Scientist: The target is pyruvate kinase from Clostridium, possibly a single domain of it.

Target sequence: MNNFTIDRIEGEYAVLETELGDFINIKKDLIDGKFNEGDILVKKGDRFKVDDVLTKNRREYIKNMMKGMWE

Starting antibody Fv: VH: EVQLVQSGAEVKKPGESLKISCKGSGYGSTEYFIGWVRQMPGKGLEWMGLIFLKDGGTEYSPSFQGQVTISADKSITTAYLQWSSLKASDTAMYYCARFLPSPTVGLASWGQGTLVTVSS VL: DIVMTQTPLSSPVTLGQPASISCRSSQSLVNEFGNILLSWLQQRPGQPPRLLIYEASNRFSGVPDRFSGSGAGTDFTLKISRVEAEDVGVYYCMQHLQLPFTFGGGTKVEIK

Predicted structure:
Amino acid sequence: MNNFTIDRIEGEYAVLETELGDFINIKKDLIDGKFNEGDILVKKGDRFKVDDVLTKNRREYIKNMMKGMWE
Amino acid sequence: EVQLVQSGAEVKKPGESLKISCKGSGYGSTEYFIGWVRQMPGKGLEWMGLIFLKDGGTEYSPSFQGQVTISADKSITTAYLQWSSLKASDTAMYYCARFLPSPTVGLASWGQGTLVTVSS
Amino acid sequence: DIVMTQTPLSSPVTLGQPASISCRSSQSLVNEFGNILLSWLQQRPGQPPRLLIYEASNRFSGVPDRFSGSGAGTDFTLKISRVEAEDVGVYYCMQHLQLPFTFGGGTKVEIK
């Protein structure tokens, strides 16, 4: 699959969780643009880019789950 | 690889307290949910509730609201399920499960289960 | 609560023959982005559940291609094209569109 979630940043590397539950390490300079932990990356060739739609979808899913806690 | 390791089987008497654990490994993020699922002997799966590890927010199924407490220690990636006063009807297998950090994948990683036996 | 209704309760199948399991939800499982938040789980005897299918039709890691899922909205199906001995167990559908998450009642697949 082509989607990866940034699990954490360790020095020069980003640790990514794959859709299959595996982890891979990539150098941060392979990621185009600004990125944060929890962002979802898509792979294009040898490089990675934050997918804004999938990342927003994940954020909204988490936000909606958290709404119920205050009721 | 994500692993969820649960605390060992428990044999308890009614009225006793209990706290069981679910320790995650293989990941560092706290931006995920850990859910708890009950399976009574010979029965199906029942959702109990979940916790968001980053801030400790919880949601309970109505059937379990006020019956159990879900908590976490994010510094050791561990979630807990606890009872202040066990009942015989709490005898069951208890599973924890982690969402993958994708908004569309359900419970991808499961613990091995903790058998809780409550008998007088 | 979203009610998940699973049929049949038991599915005895001759080895090598297909099995089909139905799951119906009390409301649509499609979120605002078009994702279908329906999963299928397998629980082999004595084991924890494991994820088989996510988003109604996507096989999870390590799941053989004899397993397939289909459906949209409220009506979903899990199919095993050729049942093998290792497929014996209980299968559950589960929704994670909204809390509380809910499971179907389970379908026991067994070799007759």
């Amino acid at each position: 699959m082509n989607n990866f979630t940034i699990d954490r940043i360790e020095g020069e590397y980003a640790v990514l969780e794959t859709e299959l539950g595996d982890f891979i390490n990539i150098k941060k300079d392979l990621i185009d643009g600004k990125f944060n932990e929890g962002d979802i990356l898509v792979k294009k060739g040898d490089r990675f880019k934050v997918d804004d739609v999938l990342t927003k979808n994940r954020r909204e899913y988490i936000k909606n789950m958290m709404k119920g806690m205050w009721e | 690889e994500v692993q969820l390791v649960q605390s060992g089987a428990e044999v308890k008497k009614p009225g006793e307290s209990l706290k069981i654990s679910c320790k995650g490994s293989g990941y560092g993020s706290t931006e995920y949910f850990i859910g708890w699922v009950r399976q009574m002997p010979g029965k199906g799966l029942e959702w109990m509730g979940l916790i968001f590890l980053k801030d400790g927010g919880t949601e309970y199924s109505p059937s379990f609201q006020g019956q159990v407490t879900i908590s976490a220690d994010k510094s050791i990636t561990t979630a807990y399920l606890q009872w202040s006063s066990l009942k015989a009807s709490d005898t069951a297998m208890y599973y924890c499960a982690r969402f993958l950090p994708s908004p569309t994948v359900g419970l991808a990683s499961w613990g091995q289960g903790t058998l809780v036996t409550v008998s007088s | 609560d979203i009610v998940m209704t699973q049929t049949p309760l038991s599915s005895p199948v001759t080895l090598g023959q297909p099995a089909s399991i139905s799951c119906r939800s009390s409301q649509s499982l499609v979120n605002e982005f078009g994702n279908i938040l329906l999963s299928w789980l397998q629980q082999r005897p004595g084991q924890p559940p494991r994820l088989l299918i996510y988003e109604a039709s996507n096989r999870f890691s390590g799941v053989p291609d004899r397993f397939s899922g289909s459906g949209a909205g409220t009506d979903f199906t899990l199919k095993i094209s050729r049942v093998e001995a290792e497929d014996v167990g209980v299968y559950y559908c589960m929704q994670h569109l909204q809390l509380p998450f809910t499971f179907g009642g389970g379908t026991k697949v067994e070799i007759k």

All structures are modeled, and every binding outcome is a prediction from scoring them rather than a measurement.

Numbering each chain sequentially, with H: for heavy, L: for light and no prefix for the target, what does H:P101S/L:F101L do?

Colleague: It is predicted to be neutral, so the starting design remains the incumbent. In CDR-H3, H:P101 rests against T5 and E17, and serine hydrogen bonds to both. In CDR-L3, leucine only grazes M65, where phenylalanine packs. The gain and loss may cancel.

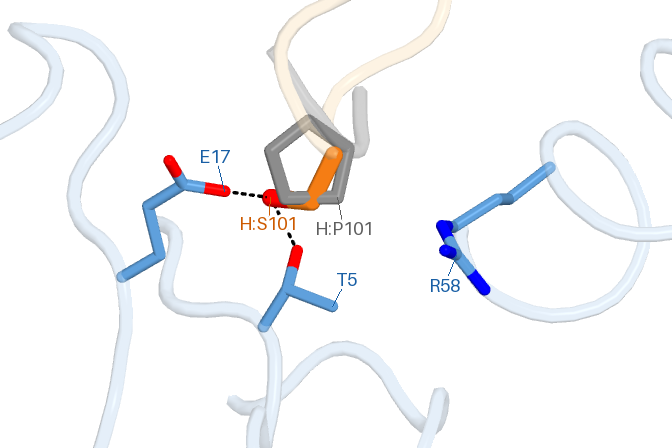
H:P101S beside T5, E17 and R58, with the old side chain gray, the new one orange and target residues blue. These views use one predicted model apiece and draw its polar contacts as dashes; a bond that most other predictions lack is treated as absent in the text.

Scientist: What about H:E59I/H:R98K/H:P103E?

Colleague: Computed binding goes down. In the incumbent, H:E59 brushes M69, H:R98 forms a salt bridge with E17, and H:P103 lies against N57, R58 and Y61. The variant cannot be placed reliably on the target, so contacts cannot explain the decline.

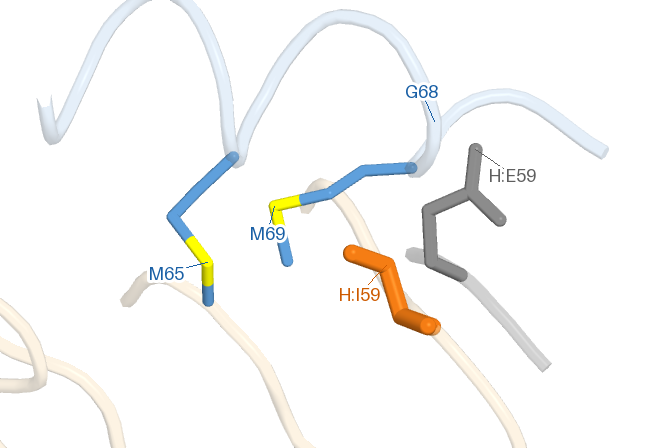
H:E59I with target residues M65, G68 and M69.

Scientist: How does H:Y32K/H:S102Y/H:T104P fare?

Colleague: It is predicted to strengthen binding and becomes the incumbent. None of the replaced residues engages the target consistently. Now H:K32 in CDR-H1 pairs with acidic D7, H:Y102 lies along the helix at N57, R58 and Y61, and H:P104 skims Y61. Charge pairing and aromatic packing plausibly outweigh losses such as H:F52 leaving I62, though no substitution can be credited alone.

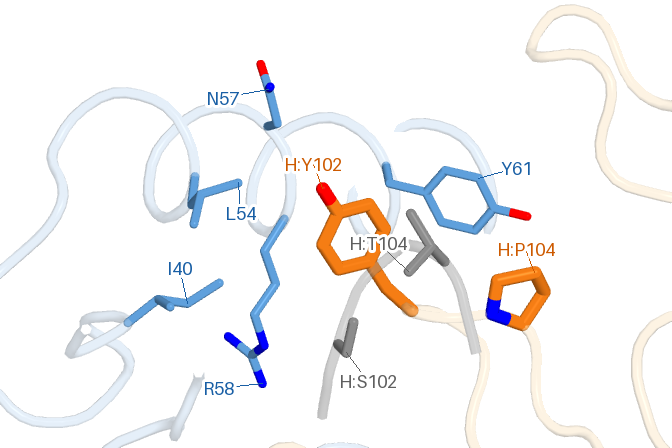
H:S102Y/H:T104P with I40, L54, N57, R58 and Y61.

Scientist: From there, what happens with H:D55G/H:V105S?

Colleague: Computed binding hardly moves, and the incumbent stays. The smaller residues give up the packing of H:D55 on W70 and H:V105 on L20, and H:K32 loses its salt bridge. New contacts, including H:P101 against I62, may compensate.

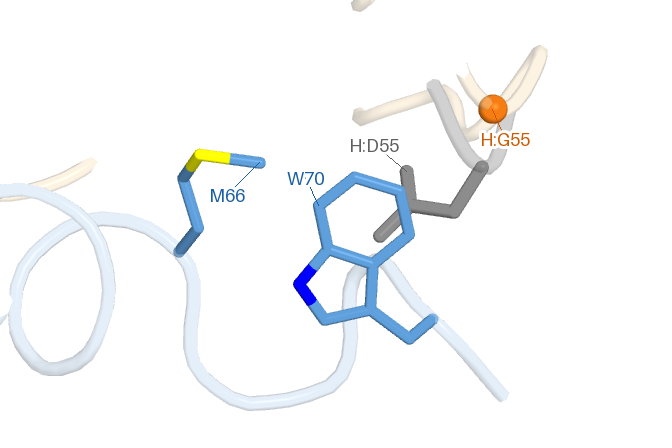
H:D55G with target residues M66 and W70.

Scientist: And H:G57A/H:F99D?

Colleague: This variant is predicted to stabilize the complex and takes over as incumbent. H:F99 packs against M65, whereas aspartate forms a salt bridge with R58. Alanine in CDR-H2 loses the faint contact of H:G57 with M69. The pose also shifts, bringing H:T30 onto D7 and G38 and taking H:V2 and H:Y27 off F23. Pairing with R58 is an attractive explanation, but the substitutions are not separated.

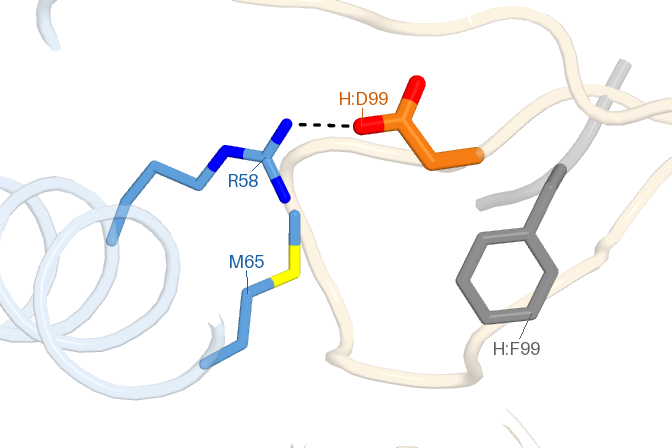
H:F99D with target residues R58 and M65.

Scientist: What does H:Y27R/H:G28F/H:G106P do on that background?

Colleague: It is predicted to be strongly deleterious. H:Y27 only grazes D7, while arginine sits against the similarly charged R8. Phenylalanine loses the backbone hydrogen bond of H:G28 to D7. Proline packs more closely on Y61 than H:G106, but its rigidity may distort CDR-H3. Any of these could contribute.

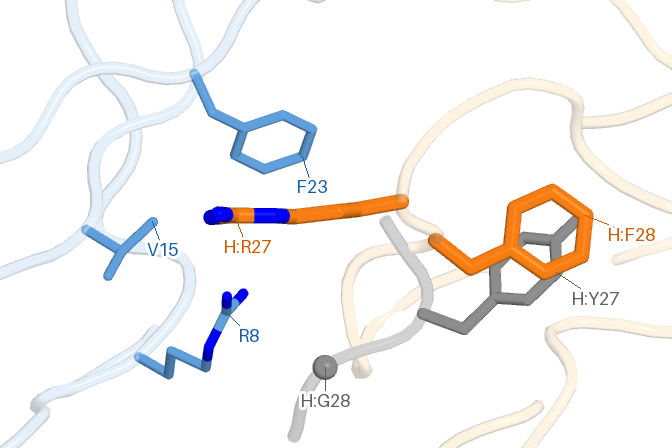
H:Y27R/H:G28F near R8, V15 and F23, with the old binder overlaid on the new pose.

Scientist: How about H:R98Y/L:F60R/L:P100Y?

Colleague: Computed binding falls sharply. Tyrosine hydrogen bonds to E17, but H:R98 offers a salt bridge there and a hydrogen bond to the G21 backbone. In CDR-L2, arginine gives up most of the packing of L:F60 on L20, and L:Y100 loses proline's light touch on M69. Losing a charge pair and a hydrophobic contact together is a likely cause.

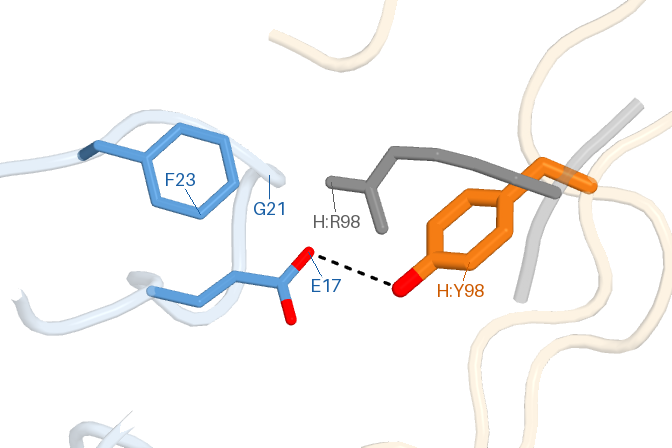
H:R98Y with target residues E17, G21 and F23.

Scientist: What about H:Y27R/H:G106P, leaving H:G28 alone?

Colleague: It too is far inferior by the score, so the drop does not require H:G28F. H:R27 now makes a salt bridge with E10 and a backbone hydrogen bond to D7, yet remains near R8. H:P106 again presses on Y61, while H:S29 releases E37 and H:T30 leaves D7 and G38.

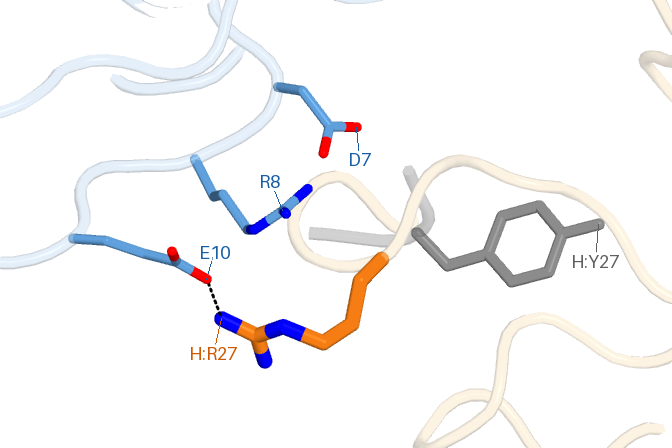
H:Y27R with target residues D7, R8 and E10.

Scientist: And H:L100G/H:G106P?

Colleague: That is predicted to weaken binding greatly. H:L100 lightly touches R58 and the stretch from E17 to G21, while glycine reaches only R58. Proline merely brushes Y61 here, as H:G106 does. The H:K32 salt bridge to D7 and the H:Y102 contact with L54 disappear, perhaps because altered backbone flexibility reshapes CDR-H3.

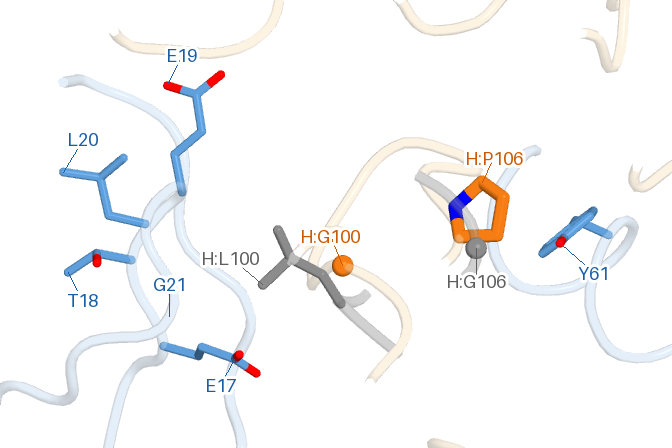
H:L100G/H:G106P with E17 through G21 and Y61.

Scientist: What comes of H:G28F/H:G106P?

Colleague: The variant is predicted to destabilize the complex severely. Phenylalanine trades the backbone bond to D7 for a glancing contact with F23, proline packs against Y61, and H:K32 ends up near positive R58. H:G106P has now accompanied large drops with different partners, which implicates it, although it never appears alone.

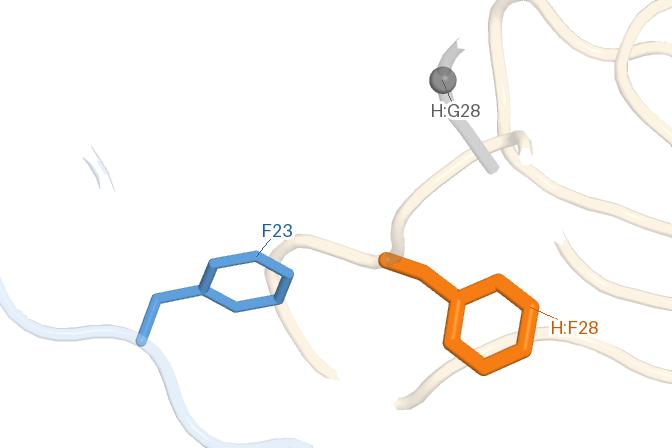
H:G28F near F23, with the old binder overlaid on the new pose.

Scientist: How does H:G26S/H:T30Y/H:Y102H compare?

Colleague: It is level by the score, so the incumbent holds. Serine turns the faint contacts of H:G26 with D7 and R8 into hydrogen bonds. H:Y30 keeps threonine's partners, adds T5, I6 and E37, and hydrogen bonds to E17. Histidine covers N3, E19, I40 and L54 just as H:Y102 now does, suggesting either ring fits. The contacts do not explain why the additions bring no predicted gain.

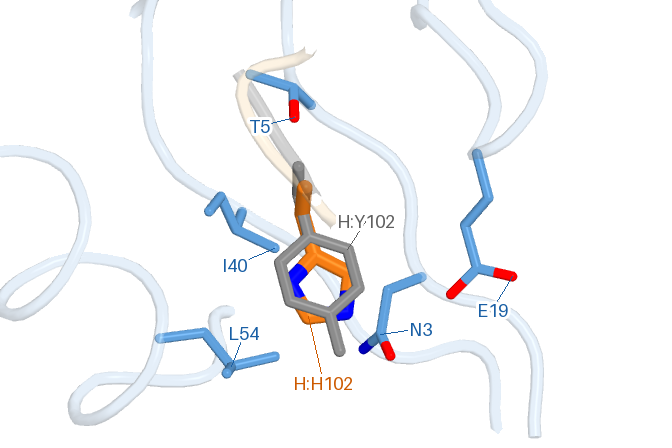
H:Y102H with N3, T5, E19, I40 and L54.

Scientist: What about H:Y27H/L:F33P/L:F60V?

Colleague: It is predicted to be neutral and is not carried forward. Histidine leans on R8, where H:Y27 only skims D7. In CDR-L1, proline keeps the contact of L:F33 with N57 but drops E60, and L:V60 no longer reaches L20. Those light-chain rings may be dispensable, or the new packing may offset their loss.

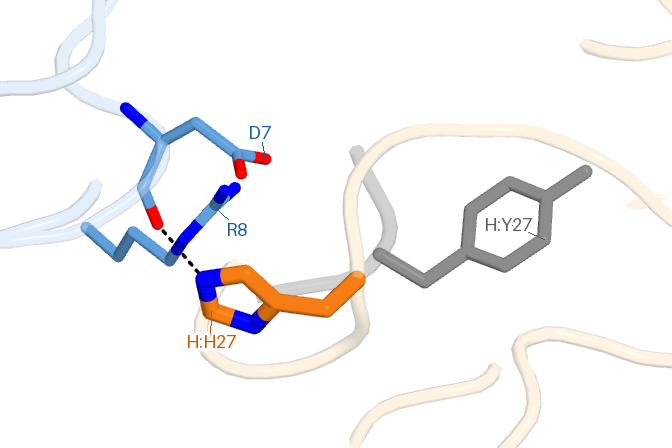
H:Y27H with target residues D7 and R8.

Scientist: And H:T30V/H:F52H/H:Y102S?

Colleague: Computed binding goes down steeply. Valine keeps D7 but loses G38. H:F52 covers the hydrophobic helix residues I62, M65 and M66, whereas histidine scarcely reaches M66. Serine contacts I40 and R58, abandoning tyrosine's contacts with N3, E19 and L54. Reduced packing at both aromatic sites probably matters, as may the lost salt bridge from H:K32 to D7.

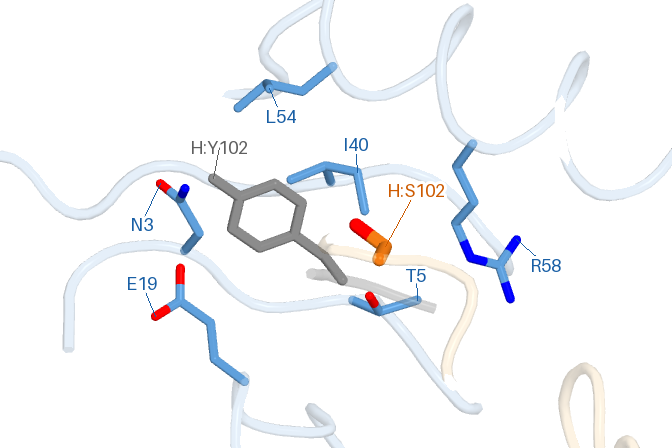
H:Y102S with N3, T5, E19, I40, L54 and R58.

Scientist: What is the effect of H:F52I/H:L100N/L:H96L?

Colleague: It is predicted to be highly deleterious. Isoleucine touches M66 and M69 but leaves I62 and M65. Asparagine exchanges the diffuse contacts of H:L100 for a hydrogen bond to the E19 backbone. L:H96 both packs against and hydrogen bonds to Y61, while leucine manages only a backbone hydrogen bond. A poorer fit along the helix may be responsible.

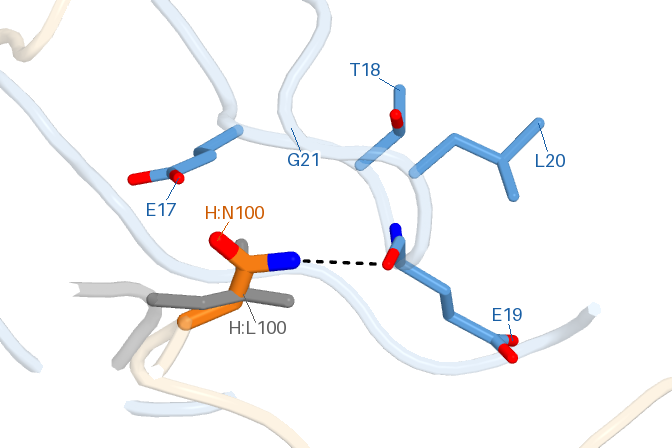
H:L100N with target residues E17 through G21.

Scientist: How does H:E31I/H:K32Q/H:L100N do?

Colleague: It is inferior by the score. Isoleucine loses the backbone bond of H:E31 to R58. Uncharged glutamine rests on I62 in place of lysine's salt bridges with D7 and E17. H:N100 again bonds to the E19 backbone, which apparently cannot make up for the losses.

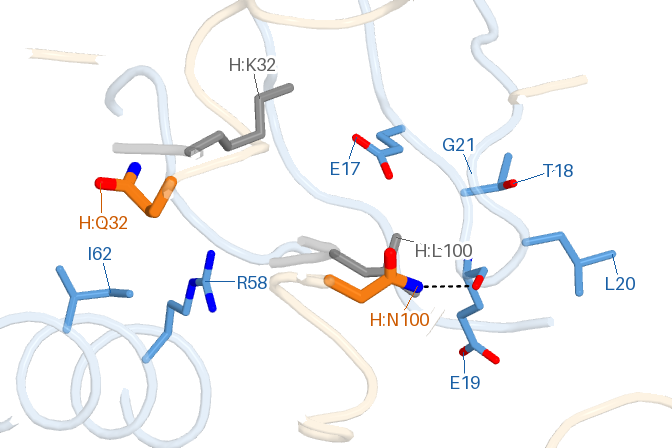
H:L100N/H:K32Q with E17 through G21, R58 and I62.

Scientist: What about H:P101H/L:H96L?

Colleague: The pair is predicted to weaken binding. Histidine retains proline's packing on T5 and R58 and hydrogen bonds to R58, but leaves E17. L:L96 loses Y61 altogether. Both variants containing L:H96L decline, which suggests that histidine matters there without proving it.

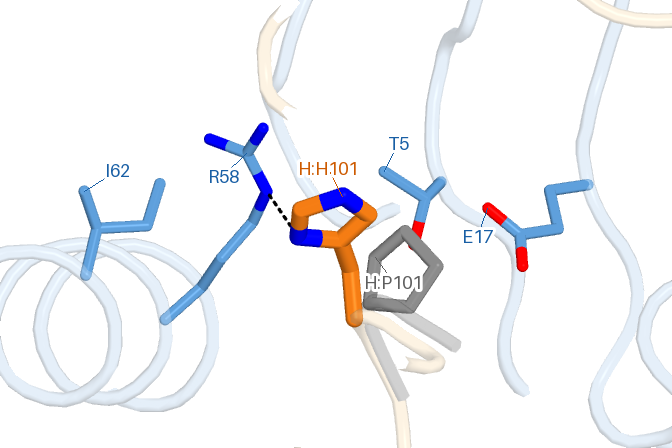
H:P101H with T5, E17, R58 and I62.

Scientist: And H:G28F/H:T30V?

Colleague: Computed binding is essentially unchanged, and the incumbent stays. Phenylalanine only brushes D7, losing glycine's backbone bond, while valine keeps G38 and swaps D7 for E37. New packing of H:V2 on F23 and H:Y27 on R8 may compensate. This tolerance points toward H:G106P, and toward H:F52H or H:Y102S, in the earlier drops involving these substitutions.

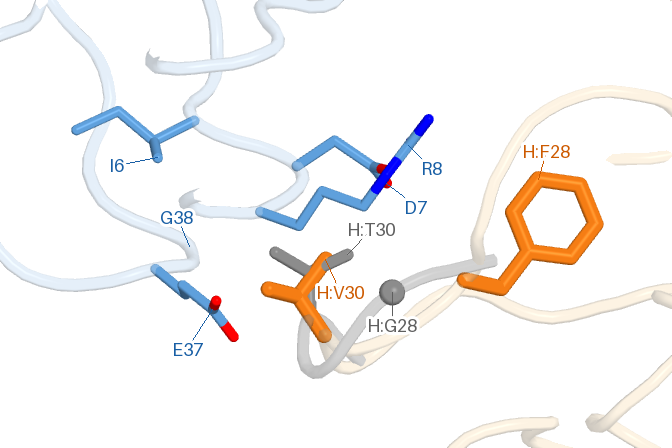
H:T30V/H:G28F with I6, D7, R8, E37 and G38.

Scientist: Which design is best overall?

Colleague: The incumbent, carrying H:Y32K/H:G57A/H:F99D/H:S102Y/H:T104P with an unchanged light chain. It is far superior to the start by the score, with moderate confidence in its modeled interface.

Final sequence: VH: EVQLVQSGAEVKKPGESLKISCKGSGYGSTEKFIGWVRQMPGKGLEWMGLIFLKDGATEYSPSFQGQVTISADKSITTAYLQWSSLKASDTAMYYCARDLPYPPVGLASWGQGTLVTVSS VL: DIVMTQTPLSSPVTLGQPASISCRSSQSLVNEFGNILLSWLQQRPGQPPRLLIYEASNRFSGVPDRFSGSGAGTDFTLKISRVEAEDVGVYYCMQHLQLPFTFGGGTKVEIK

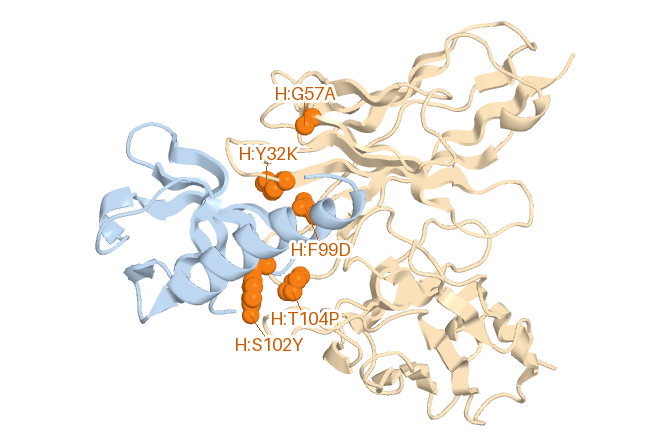
The final complex, with the target pale blue, the binder pale orange and side chains differing from the start as orange spheres.

Scientist: What does this target want from a binder?

Colleague: The predictions favor complementary charges alongside aromatic packing, though each assignment is inferred from grouped substitutions. They favor lysine at H:32 facing D7 and E17, arginine at H:98 facing E17, and aspartate at H:99 facing R58. A ring at H:102, tyrosine or histidine, suits the patch around I40 and L54. Along the helix, they favor phenylalanine at H:52 against I62, M65 and M66, and histidine at L:96 against Y61. H:F33 and L:L99 also pack there but are untested.

They disfavor proline at H:106 most consistently, along with variants that remove those charges, strip away that packing, replace H:L100 with glycine or asparagine, or put arginine at H:27 near R8. H:26, H:28 and H:30 appear tolerant, but extra contacts there do not necessarily raise computed binding.